User: The target is the TniB protein from Rhodobacterales.

Target sequence: MTHQAAPPENARHPNSSIAPSGSGKSTAIQRLLRKHPDAEFLSPDRLEADVASFLIPSPATLKSVGLACLSGLGYPLRRERTAMMIWDLVQTHLRSRRVLFLHLDEVQDLHVNRAASERQAVVNTLKSVMQNATWPVGLILSGTTPLKDLVNLDPQLSRRLLPIELAPISAVAHGREIATVLARYAARSELPLASNLAENSDFISRLIHAGADELGLVIETVVAGIEEALLSRATELDADVFRRAFERRAGVPDALNPFVADDWQAIDARLLMQAGDEFAPASGPQTRVR

Starting binder: MRRRKYSKRRATVYVPNEDGEYVETTLTPAEVAERFRRAHESDEPIPLPILMPTALELEVFLEVLDAILSFLLEAAIEER

In silico complex, binder last:
């Protein structure tokens, strides 16, 4: 697979410079699913799709998830309805769009810490979607907590269910694979890596830490580094580019920057990134999309 | 084999044991796809493996996902 041609398959991504603020944040699983060579994903420009992928809102209830699905299918509701009615409408619109698989991402809020009756209601709803007599729809469920409790509630769901669990990552266990991700994203952007960057275990450890040990945030951090290199016209992707990208996003000095600080393991990267987002109104390159 | 061979690299998955407890194991893409195929073709409910697409196995996960999703899409089309 890695010997396939360079990964640039989507000839034209949507114009992110035109996209509304707050649009387009994709999880790692959504990005991976969209790489499937034959599956068409629901988008504003399509009437039909093989897969509709939605991020579960927080806080999640059966109602709020159903409303998010309807909105993503193009049918936002204005009047309050029961969860049953909402999910009947979801199934109707999945059929009208000819969706074969519904992907629900970050499902942990639907089943973790729930009473047994609430979990059974979730199972019954999912079963209804999958066993619809007119247009049965398969499910792809992904989340960061064990899915076995949800999947095991009704083994009859097994025929059209694809459960995916995201585990935290670490440099010790996953360093090589993160290096591969870095190299793949850099190659897609035709940006050479600095000598031995991907083999530098210290750098890879800092990169994982800067992404708070979460695959999705690490990928976002890689993308941010590539964007910084392109904006500054760097000739290669190196650790200093990543230092600058983090500084731009979080607004922190070198002592609080995971890519340069000596005591980087003590830095709470997630907290710093959240604080930077709250206090950095359109001051960085990521806000030049207009 | 007649088709493109899957990678021999192993993907991390949770697989139910004889007691129904999910245990972490490593399987090749072909082995994971076969488990989904069996679950789909069985008349009896068979608990599915749970995919763990950690960063360490992104390339292997893509092969596994491609195989499984292609199979499930084809089966869904045939059932309609």
């Amino acid at each position: 697979m890695t010997h396939q041609a360079a990964p640039p398959e989507n000839a034209r991504h949507p114009n992110s410079s035109i996209a509304p603020s707050g649009s387009g944040k994709s999880t790692a699983i959504q990005r991976l699913l969209r790489k499937h060579p034959d599956a068409e994903f629901l988008s504003p420009d399509r009437l039909e799709a093989d897969v509709a992928s939605f991020l579960i809102p927080s806080p999640a209830t059966l109602k709020s998830v159903g409303l998010a699905c309807l909105s993503g299918l193009g049918y936002p509701l204005r009047r309050e309805r029961t969860a049953m009615m909402i999910w009947d409408l979801v199934q109707t619109h999945l059929r009208s769009r000819r969706v074969l698989f519904l992907h629900l991402d970050e499902v942990q809020d639907l089943h973790v810490n729930r009473a047994a009756s609430e979990r059974q209601a979730v199972v019954n709803t999912l079963k209804s979607v999958m066993q619809n007599a007119t247009w049965p729809v398969g499910l792809i469920l992904s989340g960061t907590t064990p899915l076995k409790d949800l999947v095991n509630l009704d083994p009859q769901l097994s025929r059209r269910l694809l459960p995916i669990e995201l585990a935290p990552i670490s440099a010790v266990a996953h360093g090589r694979e993160i290096a591969t991700v870095l190299a793949r994203y850099a190659a897609r952007s035709e940006l050479p890596l600095a000598s031995n960057l991907a083999e530098n275990s210290d750098f890879i450890s800092r990169l994982i830490h800067a992404g708070a040990d979460e695959l999705g945030l690490v990928i976002e951090t890689v993308v941010a580094g590539i964007e910084e290199a392109l904006l500054s016209r760097a000739t290669e992707l190196d650790a200093d580019v990543f230092r600058r990208a983090f500084e731009r996003r979080a607004g922190v000095p070198d002592a609080l920057n995971p890519f340069v600080a000596d005591d980087w393991q003590a830095i709470d990267a997630r907290l710093l990134m959240q604080a930077g987002d709250e206090f950095a109104p359109a001051s960085g390159p990521q806000t030049r999309v207009r | 084999m007649r088709r493109r061979k899957y990678s021999k690299r192993r993907a991390t998955v949770y697989v139910p044991n004889e007691d129904g407890e999910y245990v972490e194991t490593t399987l090749t893409p072909a082995e994971v796809a076969e488990r989904f195929r069996r679950a789909h073709e069985s008349d009896e409910p068979i608990p599915l493996p749970i995919l763990m697409p950690t960063a360490l196995e992104l390339e292997v996960f893509l092969e596994v996902l491609d195989a499984i999703l292609s199979f499930l899409l084809e089966a869904a089309i045939e059932e309609r």

All structures and outcomes here are computed predictions, and real binding may differ.

In round 1, what does the binder mutation L48→H do?

Model: It is predicted to be damaging, so the starting design remains the incumbent. The loop leucine rests against target S158 and L161. Histidine instead meets target M130, G138, L139 and R160, with the binder in a different pose, suggesting that a polar ring suits the original site poorly.

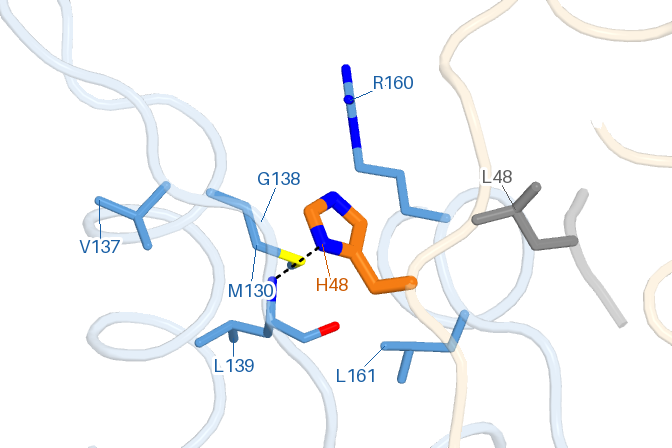
L48→H near target M130, L139 and R160, with the old binder overlaid on the new pose (old side chain gray, new orange, target blue). Dashes in these pictures mark polar contacts in a single prediction; the description keeps to bonds found in a majority of the models.

User: Round 2 pairs L48→P with L62→E. What happens?

Model: This variant is expected to be a far stronger binder and becomes the incumbent. P48 nestles against target V151, S158 and P163. In helix 2, L62 touched target L32 and K35, whereas glutamate forms a salt bridge with K35. Loop stiffening and charge pairing may both help, but their shares cannot be separated.

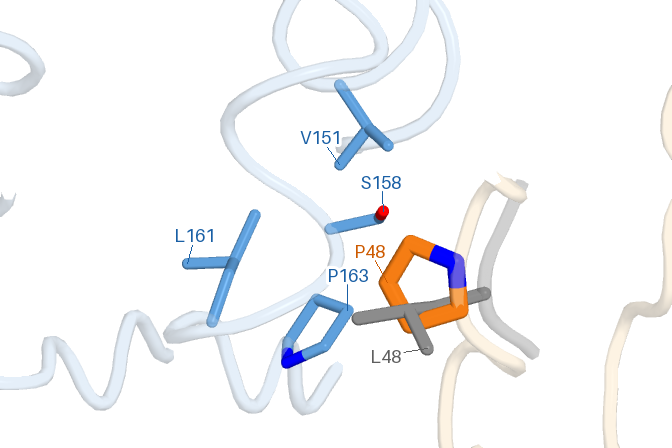
L48→P with target V151, S158, L161 and P163.

User: How about I50→Q in round 3?

Model: A weaker binder is expected, so I50 stays. In strand 3, isoleucine lies against target L147, K148 and P163, while glutamine only grazes K148 and V151. Binder I46 also loses its backbone hydrogen bond to target S158. This patch appears to prefer a nonpolar side chain.

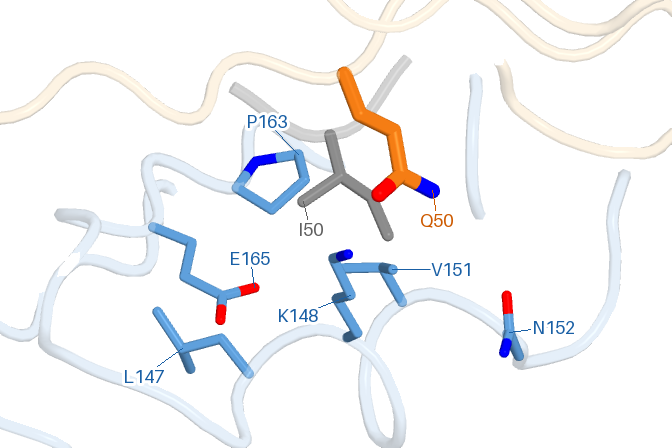
I50→Q with target L147, K148, V151 and P163.

User: What of L56→M with E79→D in round 4?

Model: The pair is predicted to be tolerated, with little change, and the incumbent stands. Methionine gives up the loop leucine's contacts with target H174 and E177. In helix 2, D79 forms a salt bridge to target R160, where E79 had no steady partner. A loss and a gain may cancel.

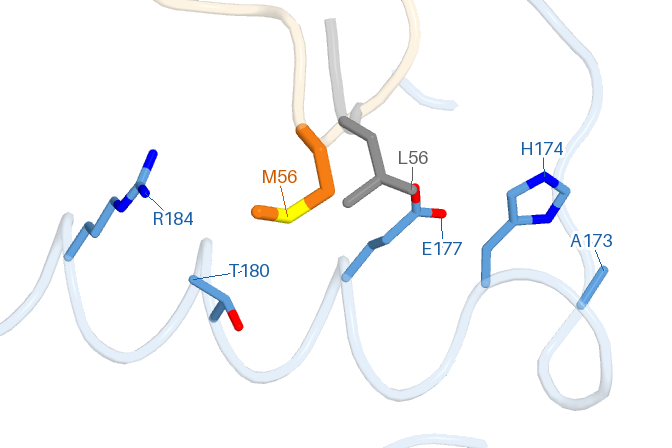
L56→M with target H174 and E177.

User: And E62→R in round 5?

Model: The mutation is predicted to be damaging, and E62 is kept. Arginine touches target L32 and K35, but the salt bridge disappears. Placing a positive charge beside that lysine is the likely cost.

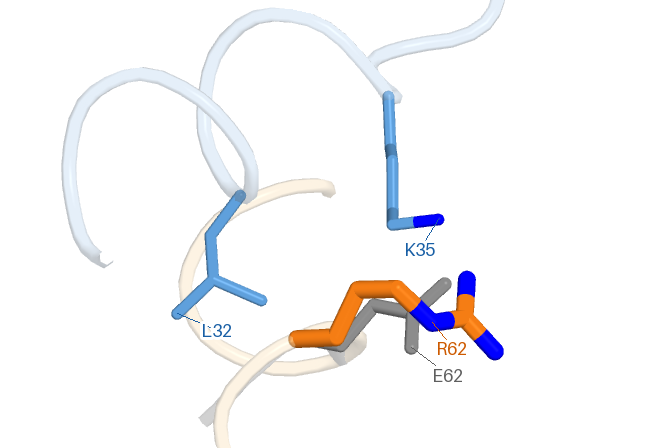
E62→R with target L32 and K35.

User: Round 6 is L56→S. How does it fare?

Model: It is predicted to be advantageous and joins the incumbent. Leucine touched target H174 and E177, with a backbone hydrogen bond to the latter. Serine hydrogen-bonds to E177 through its side chain, and binder E59 gains a salt bridge to target R184. A small hydroxyl group plausibly suits this acidic neighbor.

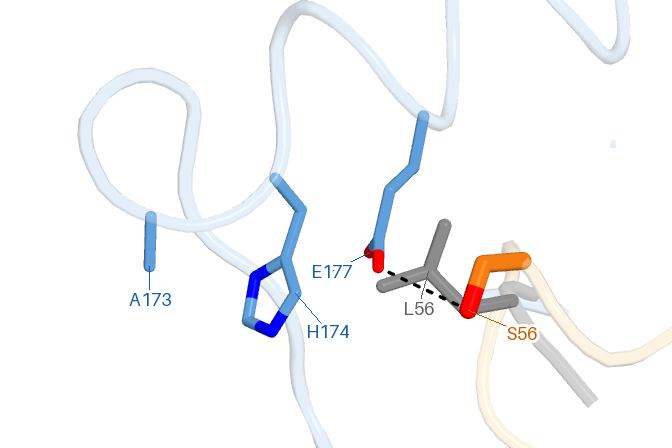
L56→S with target A173, H174 and E177.

User: What does E59→W do in round 7?

Model: The variant is expected to be a far weaker binder and is dropped. Tryptophan loses the helix 2 salt bridge to target R184 and finds no lasting contact. The pose shifts, and binder S70 and L73 lose interactions with target H36 and L100, so the charge pair may help position the helix.

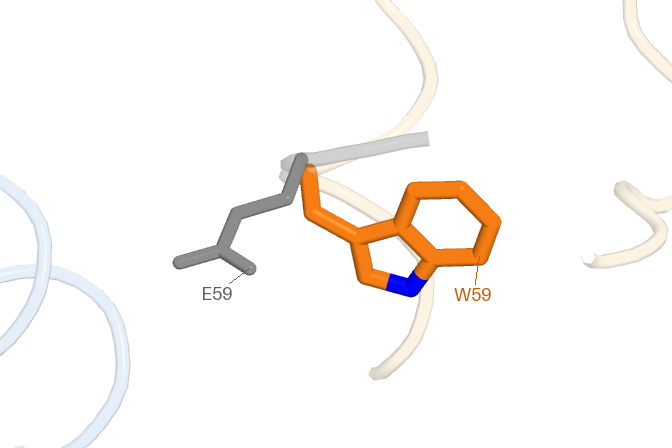
E59→W, with the old binder overlaid on the new pose and no target residue near enough to draw.

User: And S42→Y in round 8?

Model: This is predicted to be damaging, so serine remains. The loop serine only brushes target R159, while Y42 makes a backbone hydrogen bond to it. The contacts do not explain the decline.

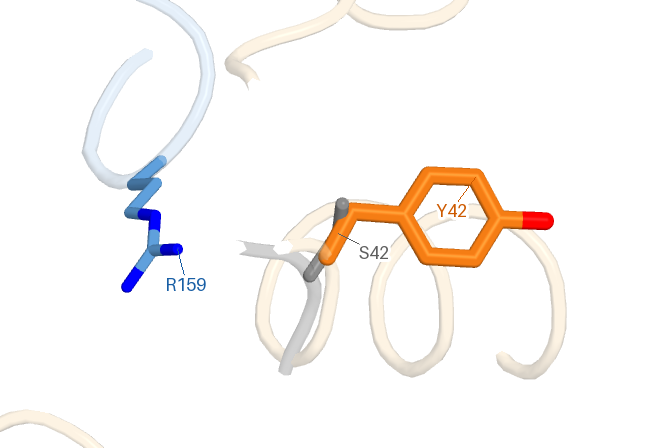
S42→Y with target R159.

User: What about R80→V in round 9?

Model: Expect a weaker binder, leaving the incumbent in place. The terminal arginine leans on target W135 and hydrogen-bonds to the backbone of P136. Valine, short and nonpolar, keeps neither contact. A new salt bridge from binder R2 to target D38 apparently fails to compensate.

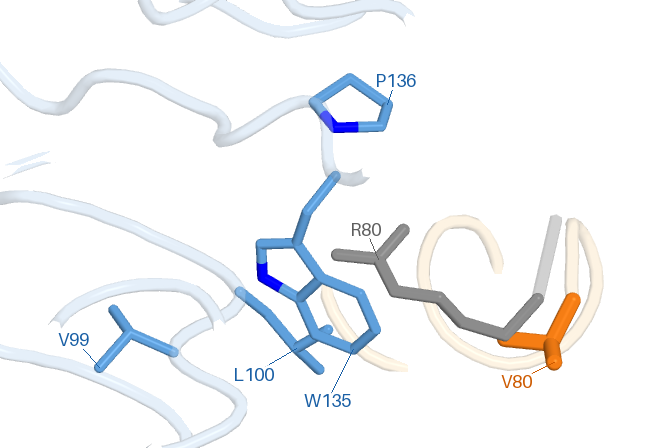
R80→V with target L100, W135 and P136.

User: Round 10 tries Y22→L. What follows?

Model: It is predicted to be damaging and is not retained. Both strand 2 side chains touch target K148, and binder M52 even gains contact with target E165. The aromatic ring may cover the lysine better, but the contacts leave the cause unclear.

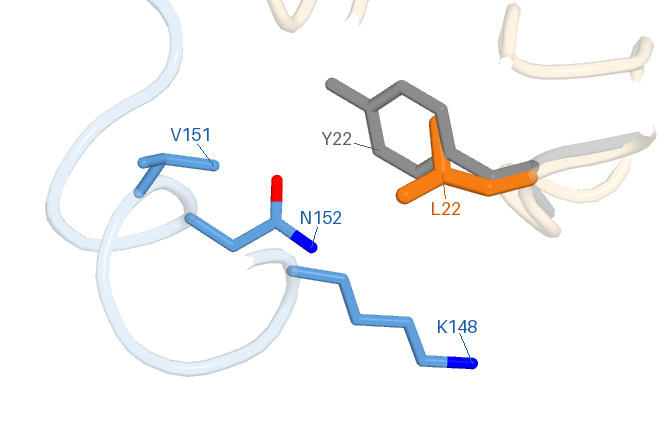
Y22→L with target K148, V151 and N152.

User: How do F36→N and E79→D fare together in round 11?

Model: They are predicted to be severely damaging, and neither is kept. In the incumbent, F36 in helix 1 touches target L162, and E79 now pairs with target R160. The variant cannot be placed reliably, so its contacts are unknown. Since E79→D was part of a tolerated pair earlier, losing the hydrophobic ring is the likelier cause, though that mutation is not isolated.

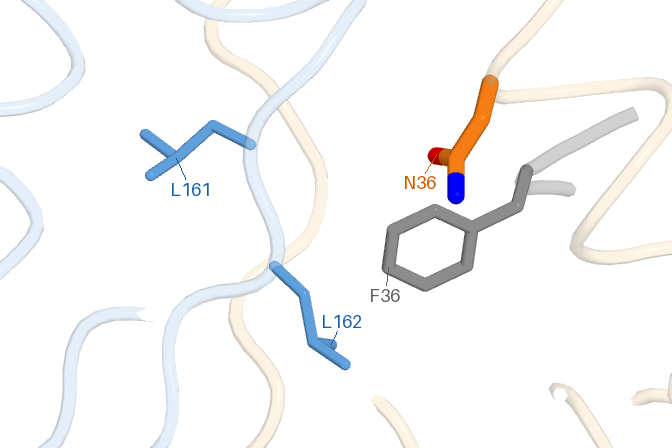
F36→N near target L161 and L162, with the variant overlaid on the earlier pose.

User: And E79→W in round 12?

Model: A weaker binder is expected, so E79 stays. Tryptophan lies against target R159 and R160 but cannot reproduce glutamate's salt bridge to R160. Bulk seems a poor substitute for negative charge here.

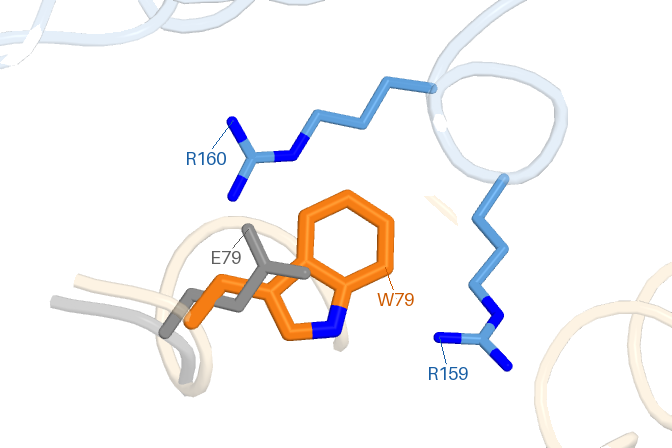
E79→W with target R159 and R160.

User: What does P53→A do in round 13?

Model: The mutation is predicted to be advantageous and is carried forward. Both residues touch target L166 from strand 3, but alanine adds backbone hydrogen bonds with target E165 and A167. Proline lacks an amide hydrogen and restricts the backbone, so replacing it probably lets the strand pairing extend.

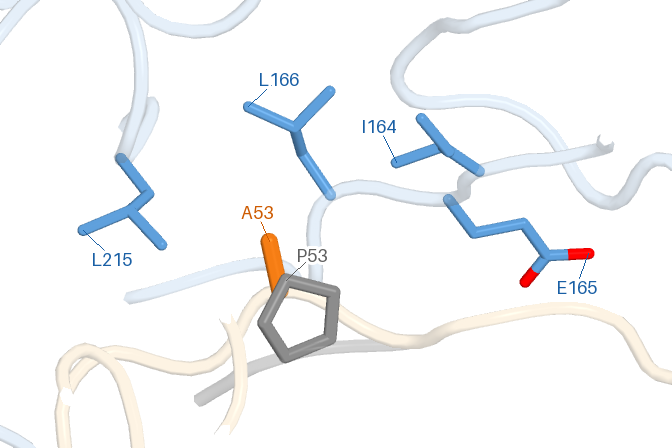
P53→A with target I164, E165 and L166.

User: How about L51→K in round 14?

Model: This is expected to be a much weaker binder, and L51 remains. Leucine sits against target L162 and I164 while its backbone pairs with P163 and E165. Lysine scarcely reaches E165, and the pose moves. A charge on this hydrophobic face likely unseats strand 3.

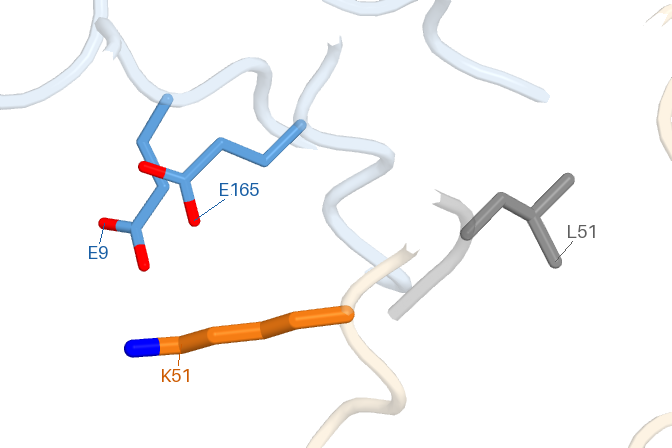
L51→K near target E9 and E165, with the old binder overlaid on the new pose.

User: Round 15 is A55→P. What happens?

Model: It is predicted to be tolerated, roughly matching the incumbent, which stays. The loop alanine touches target E177, and proline also reaches I169, H174 and L215. The wider contact brings no evident benefit.

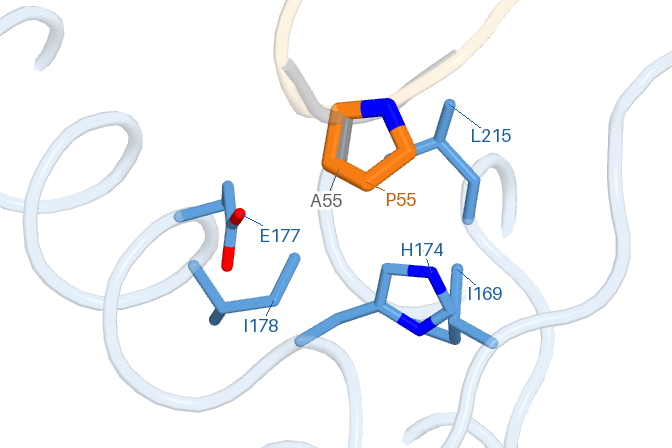
A55→P with target I169, H174, E177 and L215.

User: And M1→K in round 16?

Model: A comparable binder is expected, and the mutation is not adopted. The N-terminal methionine touches target D38, whereas lysine has no persistent partner. That contact seems dispensable.

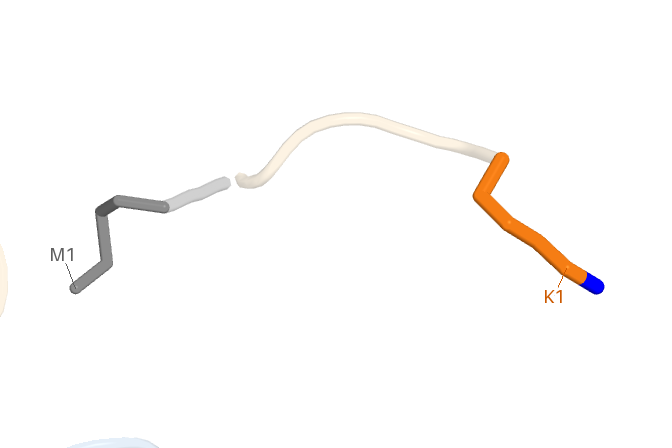
M1→K, with the old binder overlaid on the new pose and no target residue near enough to draw.

User: What about I50→V with L65→K in round 17?

Model: Together they are predicted to be highly damaging, so the incumbent holds. I50 touched target L147, K148, V151, P163 and E165, but valine keeps only P163. In helix 2, K65 retains leucine's contacts with target L32 and L33 and hydrogen-bonds to the L32 backbone, but loses I164. Reduced packing and a charge among hydrophobic residues could both contribute.

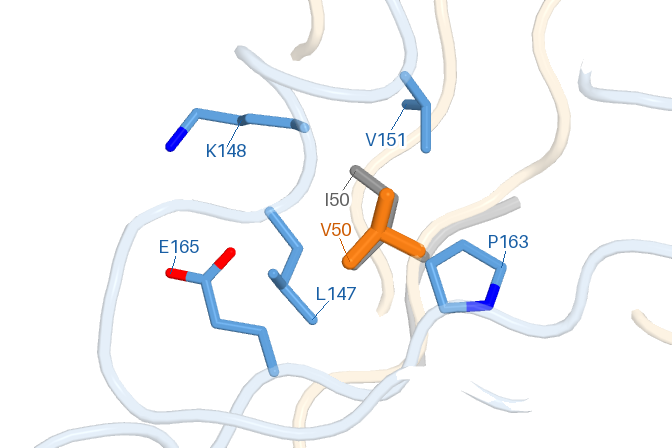
I50→V with target L147, K148, V151, P163 and E165.

User: Which design is best overall, and what does this target want?

Model: The best carries L48→P, P53→A, L56→S and L62→E, and is expected to be a far stronger binder than the start, with a confidently modelled interface.

Its sequence: MRRRKYSKRRATVYVPNEDGEYVETTLTPAEVAERFRRAHESDEPIPPPILMATASELEVFEEVLDAILSFLLEAAIEER

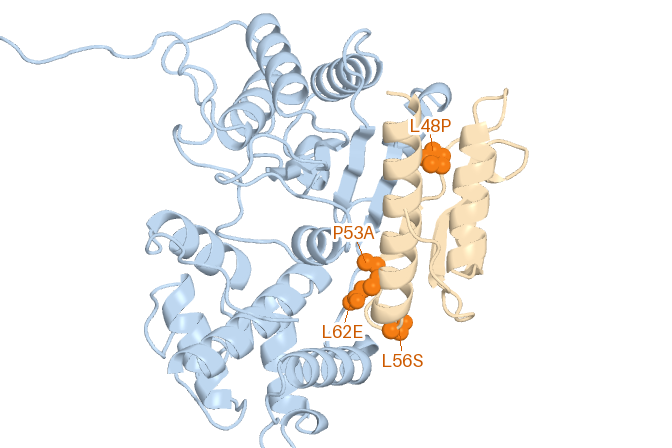
The whole final complex, with the target pale blue, the binder pale orange and side chains that differ from the start as orange spheres.

The predictions favor a binder strand paired with target P163 to A167, with hydrophobic side chains at binder positions 50 and 51 and a backbone free to hydrogen-bond at 53. In the flanking loops, they favor serine at 56 and accommodate proline at 48. Aromatic Y22 and probably F36 are worth keeping.

Along helix 2, the favored design sets nonpolar F61 and L65 against target L32 and I164. Acidic residues face the target's positive charges: binder E59 meets R184, E62 meets K35 and R188, and E79 meets R160. Binder R80 reaches target W135 and P136.

The predictions disfavor histidine at binder position 48, polar or charged replacements at 50 and 51 and possibly 36 and 65, a positive charge at 62, tryptophan at 59 or 79, tyrosine at 42 and valine at 80.